# Interface substitutions in a minibinder against RghR

## The starting design

The starting design was a 92-residue minibinder of six strands, modelled against RghR, a helix-turn-helix transcriptional repressor from Clostridia. Every structure and binding outcome described here was computed rather than measured.

Target sequence: MASIGQIIREYREKHGLSLREFAQKAGLSHAYIDKLENGFDPVTKKPVTPTLRTIELLAQAMEMTPEEIMSAAGYISNSSKKEKQHDEATRLFARLSGLTPEGREKVLRELEWIEELERKRFLERKKKQNQEKN

Starting binder sequence: SEEVVIVRRRDEDGNVSVDVFVVRERDGTQTLLAPSSVEIPADADPNDDDAERVAFVQYTDDNGNTVSLFVVVRQRADGNVSITIERRVRRR

The two are predicted to dock like this:
């Protein structure tokens, strides 16, 4: 259960590579590798999350597959510390698991419908803002 | 058989959450596999890599193959969220 930053650091140290040497190997800036190893941007204090392209470059540099990086980094379900949201997702899963298959499908369809309504309302707000700027 | 279900939510502040579920059906019984989630903050710059998130789900299908899903979620400048699913199968 290592972060992607820990995976990078362990690889570098095992192979005797500096930040700059590993960054050159991956085709990324050493400043970006440093941010990934720390897990956040020290100036903005925001988390740093890699794109799929970055994950592919890191995988190639470390002789791993992107799947192996994602699995080792625990991106499946626990890569962030959103304790309250995490508990709610776990409770939702338990409640859905207790329903019949037909009941689960109905709940999931209702969620999709609600999301579509919210998207339409957001786009209507944005459309009105654009008209006011014209 | 397995089916991918994606749920998109937008909160009051404009933050977007995307949950990815895999629903496994066997002999008329449906089972939810553990979800994968990503969140894009409302202030993410749509012209920057910070507007992209990757959710990852992996499971073994009925034939023993390992299926990996990379769900790439990106906030677009027009307010929409684009979702691309890259599926990779490793045969046994």
């Amino acid at each position: 259960m290592a972060s992607i930053g820990q995976i990078i650091r362990e690889y570098r140290e095992k192979h005797g590579l500096s930040l700059r040497e590993f960054a050159q190997k991956a085709g990324l800036s050493h400043a970006y590798i440093d941010k990934l190893e720390n897990g956040f941007d020290p100036v903005t204090k925001k988390p740093v999350t890699p794109t799929l392209r970055t994950i592919e470059l890191l995988a190639q540099a470390m002789e791993m597959t992107p799947e192996e990086i994602m699995s080792a980094a625990g991106y499946i379900s626990n890569s962030s510390k959103k304790e309250k949201q995490h508990d709610e997702a776990t409770r939702l899963f338990a409640r859905l698991s207790g329903l019949t298959p037909e009941g689960r499908e109905k709940v999931l369809r209702e969620l999709e419908w609600i999301e579509e309504l919210e998207r339409k309302r957001f786009l209507e707000r944005k459309k009105k803002q654009n008209q006011e700027k014209n | 058989s397995e089916e991918v279900v994606i749920v998109r939510r937008r909160d009051e502040d404009g933050n977007v959450s995307v949950d990815v579920f895999v629903v496994r059906e066997r002999d008329g019984t449906q089972t939810l596999l553990a979800p994968s989630s990503v969140e894009i903050p409302a202030d993410a710059d749509p012209n920057d890599d910070d507007a992209e998130r990757v959710a990852f789900v992996q499971y073994t299908d009925d034939n023993g193959n390992t299926v990996s899903l990379f769900v790439v979620v990106r906030q677009r400048a027009d307010g929409n969220v684009s979702i691309t699913i890259e599926r990779r199968v490793r045969r046994r």

Strands 4 and 5 placed binder Val54, Phe56, Phe70 and Val72 on a largely hydrophobic patch around target Leu52, Pro66, Glu67 and Met70. Beside it, binder Glu52 lay against target Thr51 and hydrogen-bonded to the backbone of target Leu52. Elsewhere, binder Leu32 met target Phe93, and strand 1 reached target Glu115 and Phe122. Each trial altered the best binder so far, called the parent sequence.

## Strands 1 to 3 and the hydrophobic patches

In trial 1, the sequence containing Q30P/L33V was predicted to bind about as tightly as its parent and was not kept. In binder strand 3, Gln30 had grazed target Arg104, whereas Pro30 rested on target Ser97. Binder position 33 made no lasting contact with either side chain.

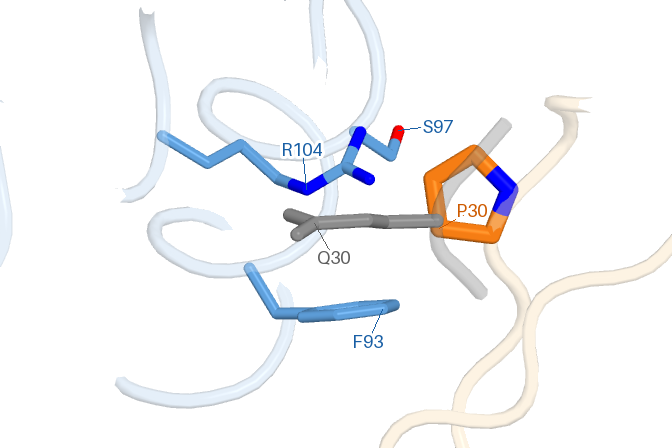
Q30P near target Phe93, Ser97 and Arg104, with the old binder laid onto the new pose, the old side chain gray, the new one orange and target residues blue. Throughout, dashed lines are the polar contacts of just the one model drawn; the text follows the consensus of the predictions, so the two can differ.

In trial 2, the predicted outcome of L32H/E52S for target engagement was a large loss. The variant could not be placed reliably. Histidine is a more polar partner than leucine for target Phe93, and serine may be too short to reach the target Leu52 backbone, so either could have been responsible.

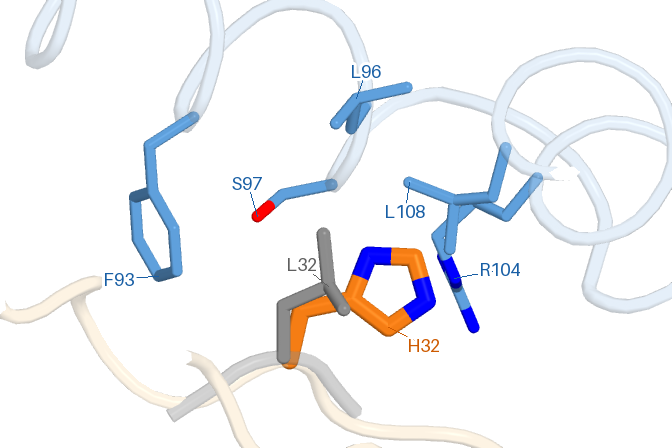
L32H, overlaid on the parent's pose, near target Phe93, Leu96 and Leu108.

Trial 3 introduced D19N/P35A: modelled binding improved, and the variant became the parent sequence. Binder Asn19 brushed target Ala89, where aspartate had made no stable contact, and binder Ala35 kept only proline's light touch on target Ile76. The pose shifted, bringing binder Arg10 onto target Glu118 and Arg119 and pairing binder Glu3 with target Arg104. The benefit may therefore have been indirect.

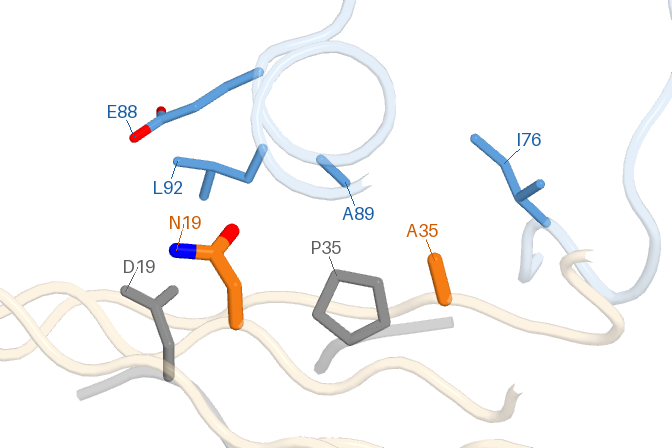
P35A and D19N with target Ile76, Glu88, Ala89 and Leu92.

Once N19V/E52Y was introduced in trial 4, the predicted interaction weakened sharply. No dependable pose emerged. Binder Asn19 had been peripheral, so the likelier cause was a bulky ring replacing the Glu52 carboxylate that bonded to the target backbone.

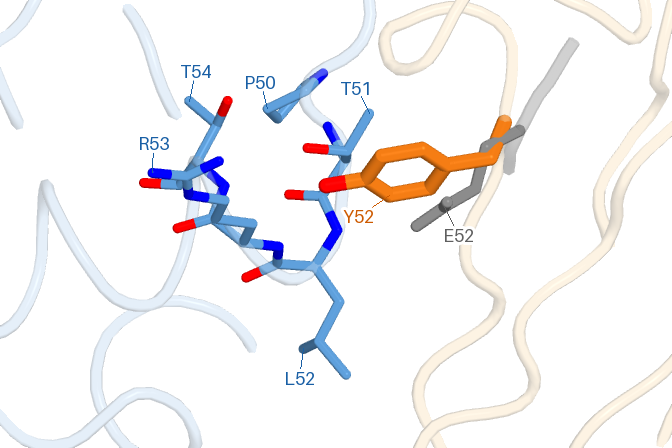
E52Y, overlaid on the parent's pose, near target Thr51, Leu52 and Arg53.

With R8P/V23I in trial 5, computed binding suffered. Binder Arg8 had formed salt bridges with target Glu112 and Glu115, whereas proline, which is uncharged and fits poorly in strands, only skimmed the latter. The pose shifted, and binder Val5 left target Leu108. Binder position 23 stayed on target Phe93, which suggested that proline was the costlier change.

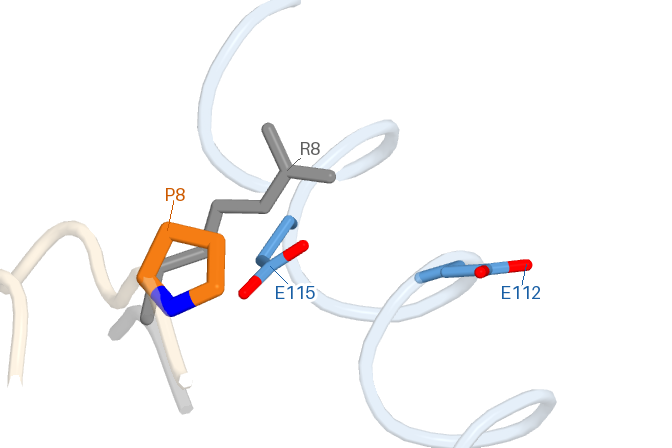
R8P with target Glu112 and Glu115.

## Strands 4 and 5 and the target's C-terminal helical region

In trial 6, the sequence containing F70L/N80M was predicted to bind far more loosely. Binder Phe70 had spanned target Leu52, Pro66, Glu67 and Met70, while binder Asn80 had hydrogen-bonded to target Arg119. Leucine offers less surface and methionine is a poor hydrogen-bonding partner, but the variant had no trustworthy pose in which to examine either effect.

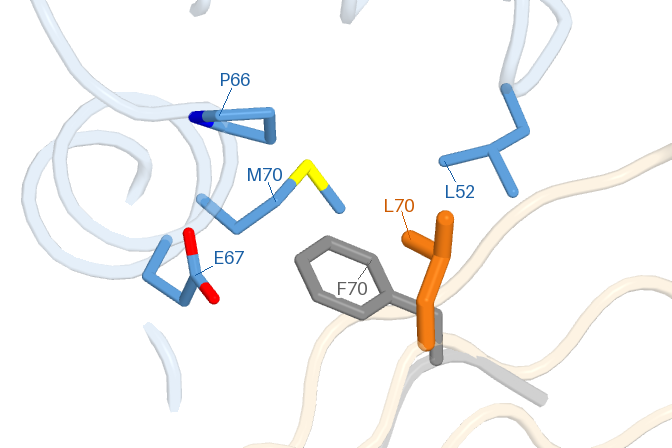
F70L, overlaid on the parent's pose, among target Leu52, Pro66, Glu67 and Met70.

The computed result of E52I/F70H in trial 7 was a large loss of engagement. The binder's placement was again uncertain. An isoleucine side chain cannot hydrogen-bond to the target Leu52 backbone, and histidine would put a polar ring into the hydrophobic patch. Both plausibly contributed.

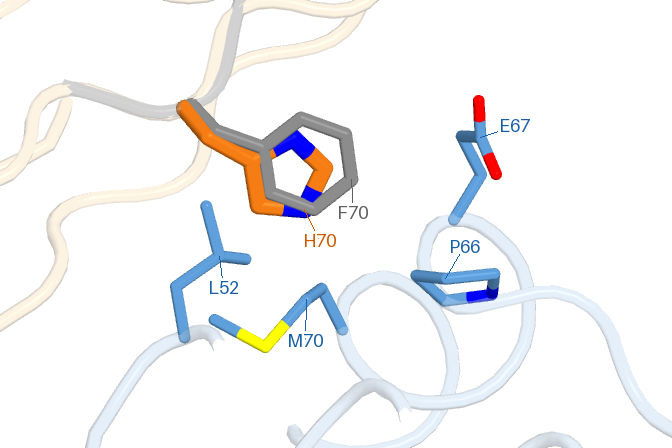
F70H, overlaid on the parent's pose, among target Leu52, Pro66, Glu67 and Met70.

Trial 8 introduced E12P/L33V: predicted binding held roughly steady, and the parent sequence was retained. Binder loop residue 12 bonded to target Arg125 through its backbone, and proline preserved that bond. Binder position 33 gave up only glancing contacts with target Asn78 and Ser79.

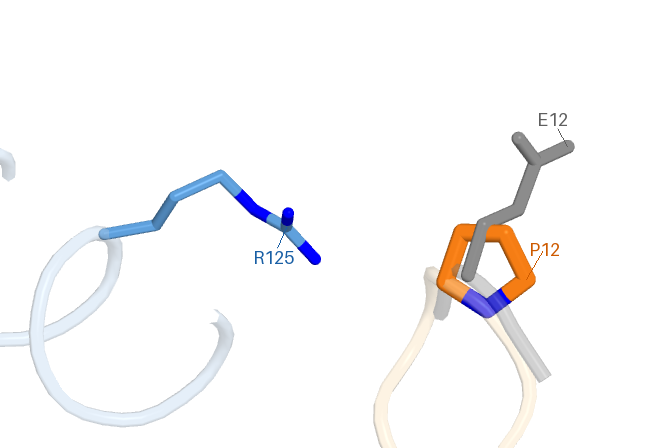
E12P with target Arg125.

Once R10W/T31V was introduced in trial 9, the modelled interaction persisted largely unaltered, and the pair was not adopted. Binder Arg10 had lain on target Glu118 and Arg119, and tryptophan covered target Glu115, Arg119 and Phe122. One large side chain apparently stood in for another, while binder position 31 remained without a stable contact.

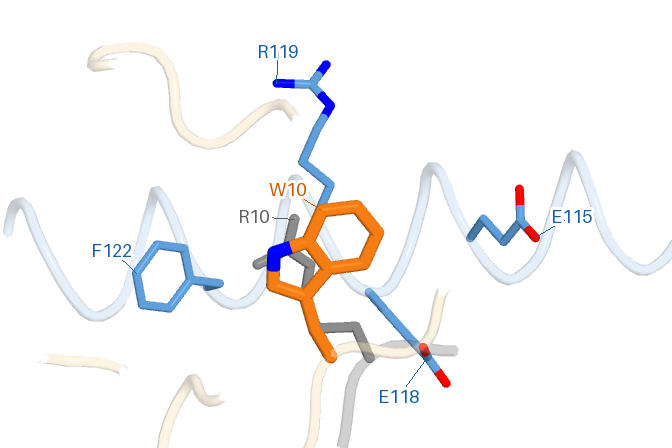
R10W with target Glu115, Glu118, Arg119 and Phe122.

With E52Q/F56I in trial 10, predicted binding suffered severely. No reliable pose was obtained. Binder Phe56 had covered target Glu67, Met70 and Tyr75, a surface that the smaller, branched isoleucine may not span. Removing the charge of binder Glu52 could also have weakened its hydrogen bond.

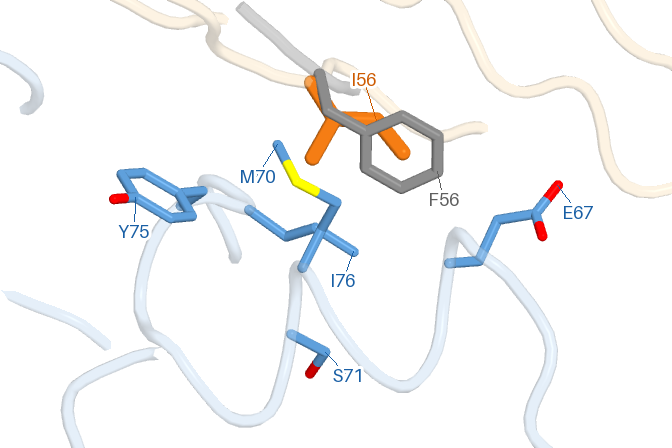
F56I with target Glu67, Met70 and Tyr75.

In trial 11, the sequence containing L33T/F56I was predicted to bind much more loosely. Its pose was uncertain even with binder Glu52 intact. Binder Leu33 was marginal to the interface and had tolerated valine, so loss of the Phe56 ring was the likelier cause, although F56I was not tested alone.

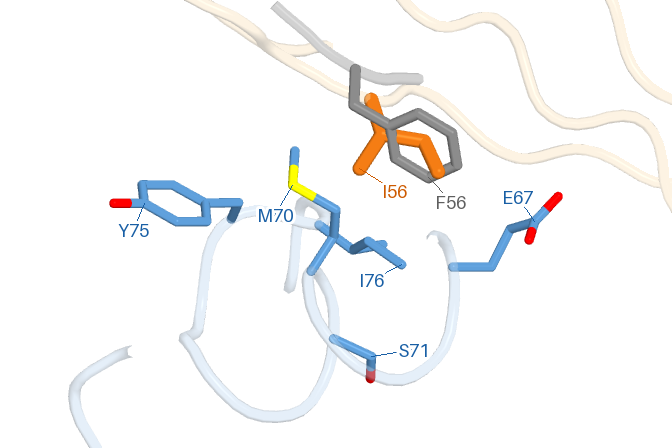
F56I with target Met70, Ser71, Tyr75 and Ile76.

## The acidic rim of the Leu52 patch on the target

In trial 12, the expected effect of S36V/S68K on engagement was a loss. Both binder serines had made only faint contacts, whereas Val36 packed against target Ser77 and Lys68 formed a salt bridge with target Glu67. These added contacts did not explain the result.

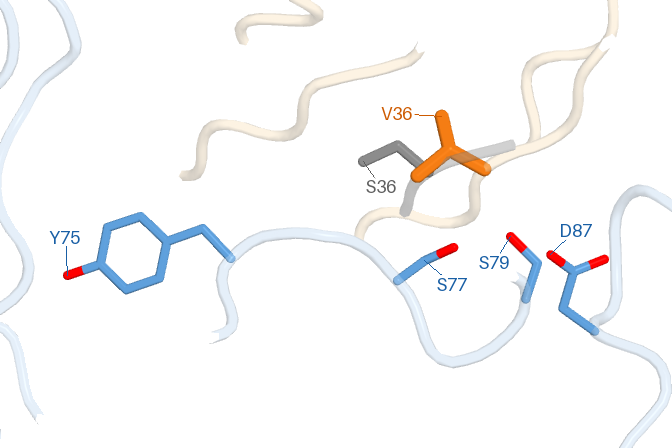
S36V with target Tyr75, Ser77, Ser79 and Asp87.

Trial 13 introduced N80R/E86K: predicted binding improved, and both substitutions were carried forward. In binder strand 6, Glu86 had sat near the like-charged target Glu56. Lysine made a salt bridge there instead and also lay against target Leu52. Binder Arg80 exchanged asparagine's hydrogen bond to target Arg119 for a salt bridge with target Glu116, though it stayed close to that positive arginine. Better charge matching probably helped, but the two contributions were not separated.

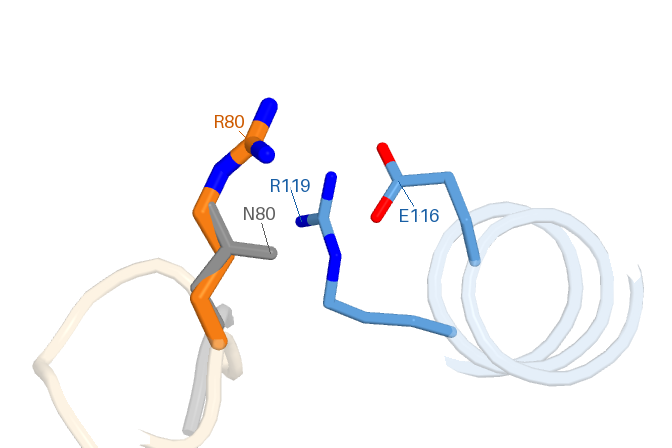
N80R with target Glu116 and Arg119.

## The target surface from Glu88 to Phe122 and the interface edges

Once F21L/Q30M was introduced in trial 14, the computed interaction strengthened, giving a new parent sequence. Binder Gln30 had rested on target Ser97, and methionine extended the contact to target Phe93, Leu96 and Arg104, as might suit a flexible nonpolar chain. Binder position 21 kept target Phe93 while trading target Ala89 for Leu92, and binder Asn19 gained a hydrogen bond to target Glu88. Either substitution could have supplied the gain.

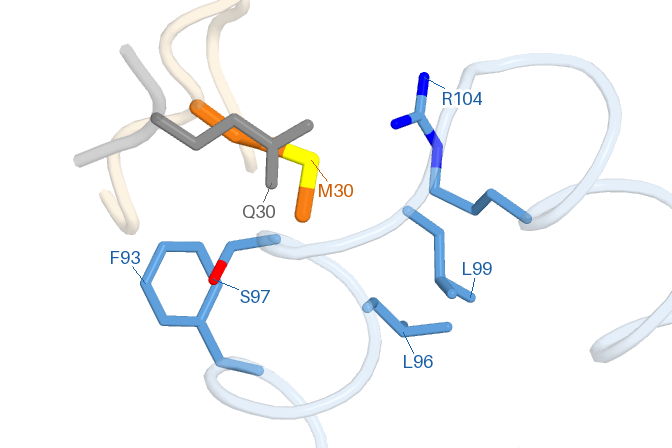
Q30M with target Phe93, Leu96, Ser97 and Arg104.

With R10D/A35Q in trial 15, modelled binding suffered. Binder Arg10 had formed a salt bridge with target Glu115 and lain along target Glu118 and Arg119. Aspartate kept none of this, probably because it is short and repelled by the glutamates. Binder Val5 and Val7 also lost hydrophobic contacts, while binder Gln35 only grazed target Ser77 and Thr90.

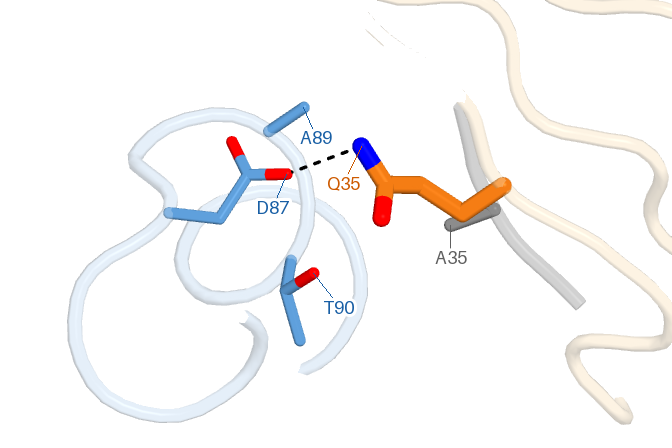
A35Q with target Asp87, Ala89 and Thr90.

In trial 16, the sequence containing R53I/R90K was predicted to bind with little change in tightness and was set aside. Binder position 53 loosened its contact with target Thr49, and binder position 90 lost faint contacts with target Thr65 and Glu67. Neither arginine appeared essential, although new contacts with target Glu88 and Phe122 may have compensated.

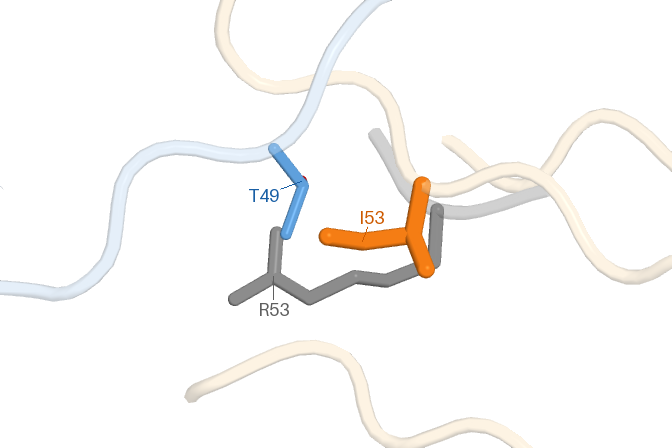
R53I with target Thr49.

The predicted outcome of G14N/S17T in trial 17 was improved engagement, and the variant became the parent sequence. In binder strand 2, Asn14 settled against target Phe122, which glycine had scarcely reached, while Thr17 touched target Glu88 as lightly as serine had. Binder Arg9 switched its salt bridge from target Glu118 to Glu88, and binder Arg8 gained one with target Glu115. Both the packing and the rearranged charge pairs may have contributed.

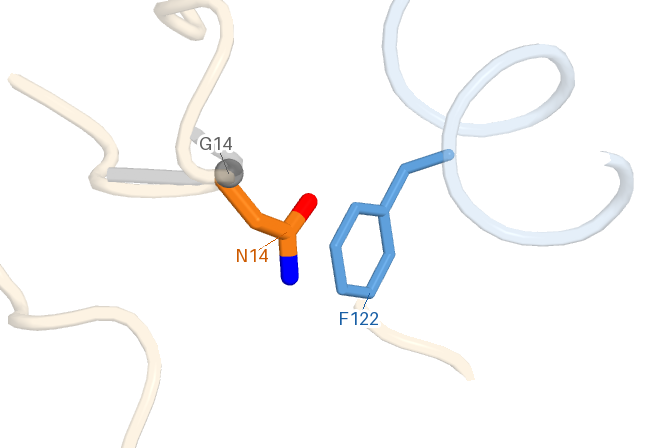
G14N with target Phe122.

Trial 18 introduced M30L/A35Q: computed binding deteriorated relative to the parent sequence. Binder Leu30 kept methionine's partners, target Phe93, Ser97 and Arg104, and binder Gln35 gained a hydrogen bond to target His86, so the local contacts did not explain the decline. Losses elsewhere may have mattered, as binder Val7 left target Leu111 and binder Arg80 lost its bridge to target Glu116.

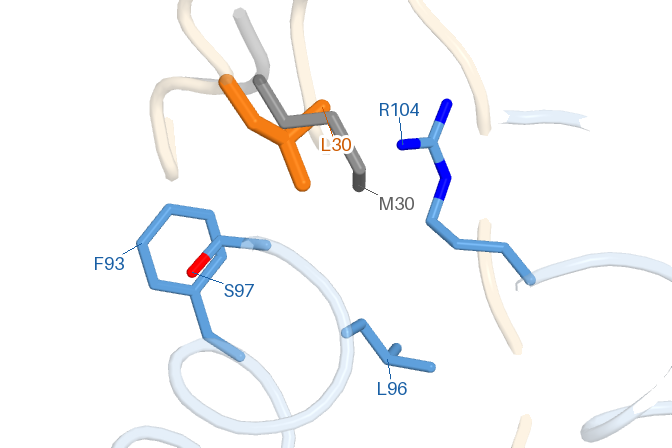
M30L with target Phe93, Leu96, Ser97 and Arg104.

Once T17Y/D78Q was introduced in trial 19, the predicted interaction remained much the same, and the parent sequence stood. Binder Tyr17 lost threonine's marginal contact with target Glu88. Binder loop residue 78 kept its backbone hydrogen bond to target Arg119, which presumably depended little on the side chain. The bridge from binder Arg80 to target Glu116 disappeared here too, suggesting that it was not decisive alone.

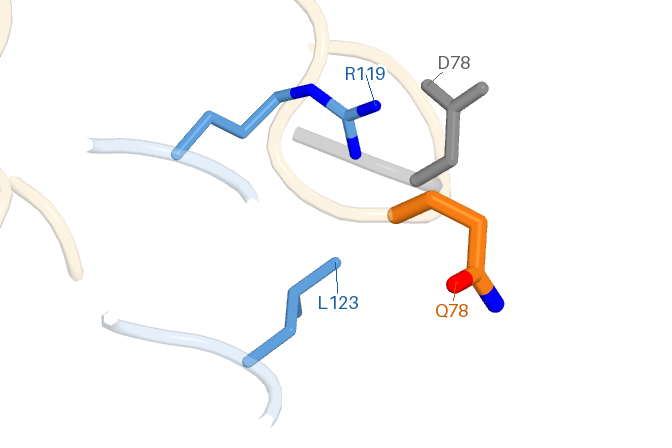
D78Q with target Arg119 and Leu123.

## The whole interface

The best design carried G14N/S17T/D19N/F21L/Q30M/P35A/N80R/E86K, accumulated in trials 3, 13, 14 and 17. Its predicted binding was far better than that of the starting design, and its interface was modelled with confidence.

Final binder sequence: SEEVVIVRRRDEDNNVTVNVLVVRERDGTMTLLAASSVEIPADADPNDDDAERVAFVQYTDDNGNTVSLFVVVRQRADGRVSITIKRRVRRR

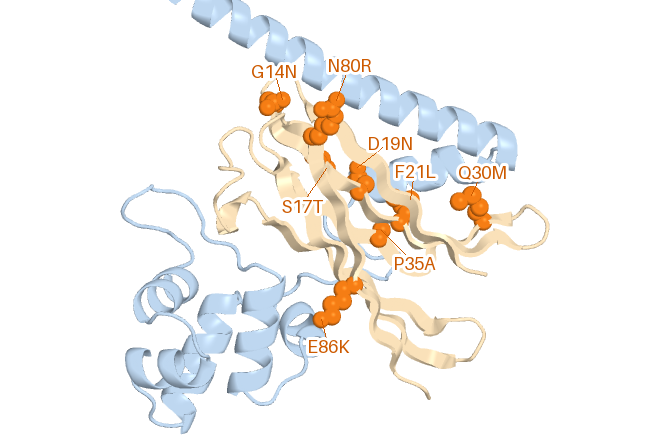
The final complex, with the target pale blue, the binder pale orange and side chains that differ from the start shown as orange spheres.

The predictions favored keeping binder Phe56 and Phe70, flanked by Val54 and Val72, on the patch around target Leu52 and Met70, with binder Glu52 bonded to the adjacent target backbone. Every large loss involved replacing binder residue 52, 56 or 70, though always alongside another substitution. Around target Phe93, they favored nonpolar side chains, supplied by binder Leu21, Val23, Met30 and Leu32.

Beyond those patches, the predictions favored long, positive side chains facing glutamates: binder Arg8 and Arg10 near target Glu112 and Glu115, binder Arg80 near target Glu116, and binder Lys86 at target Glu56. Tryptophan was also tolerated at binder position 10. Neutral amides at binder positions 14 and 19 suited target Phe122 and Glu88, respectively.

Within the limits of paired substitutions, the predictions argued against smaller or more polar replacements for binder Phe56 and Phe70, and against proline at binder position 8, aspartate at 10 and glutamine at 35. An added salt bridge or hydrogen bond did not by itself ensure better predicted binding.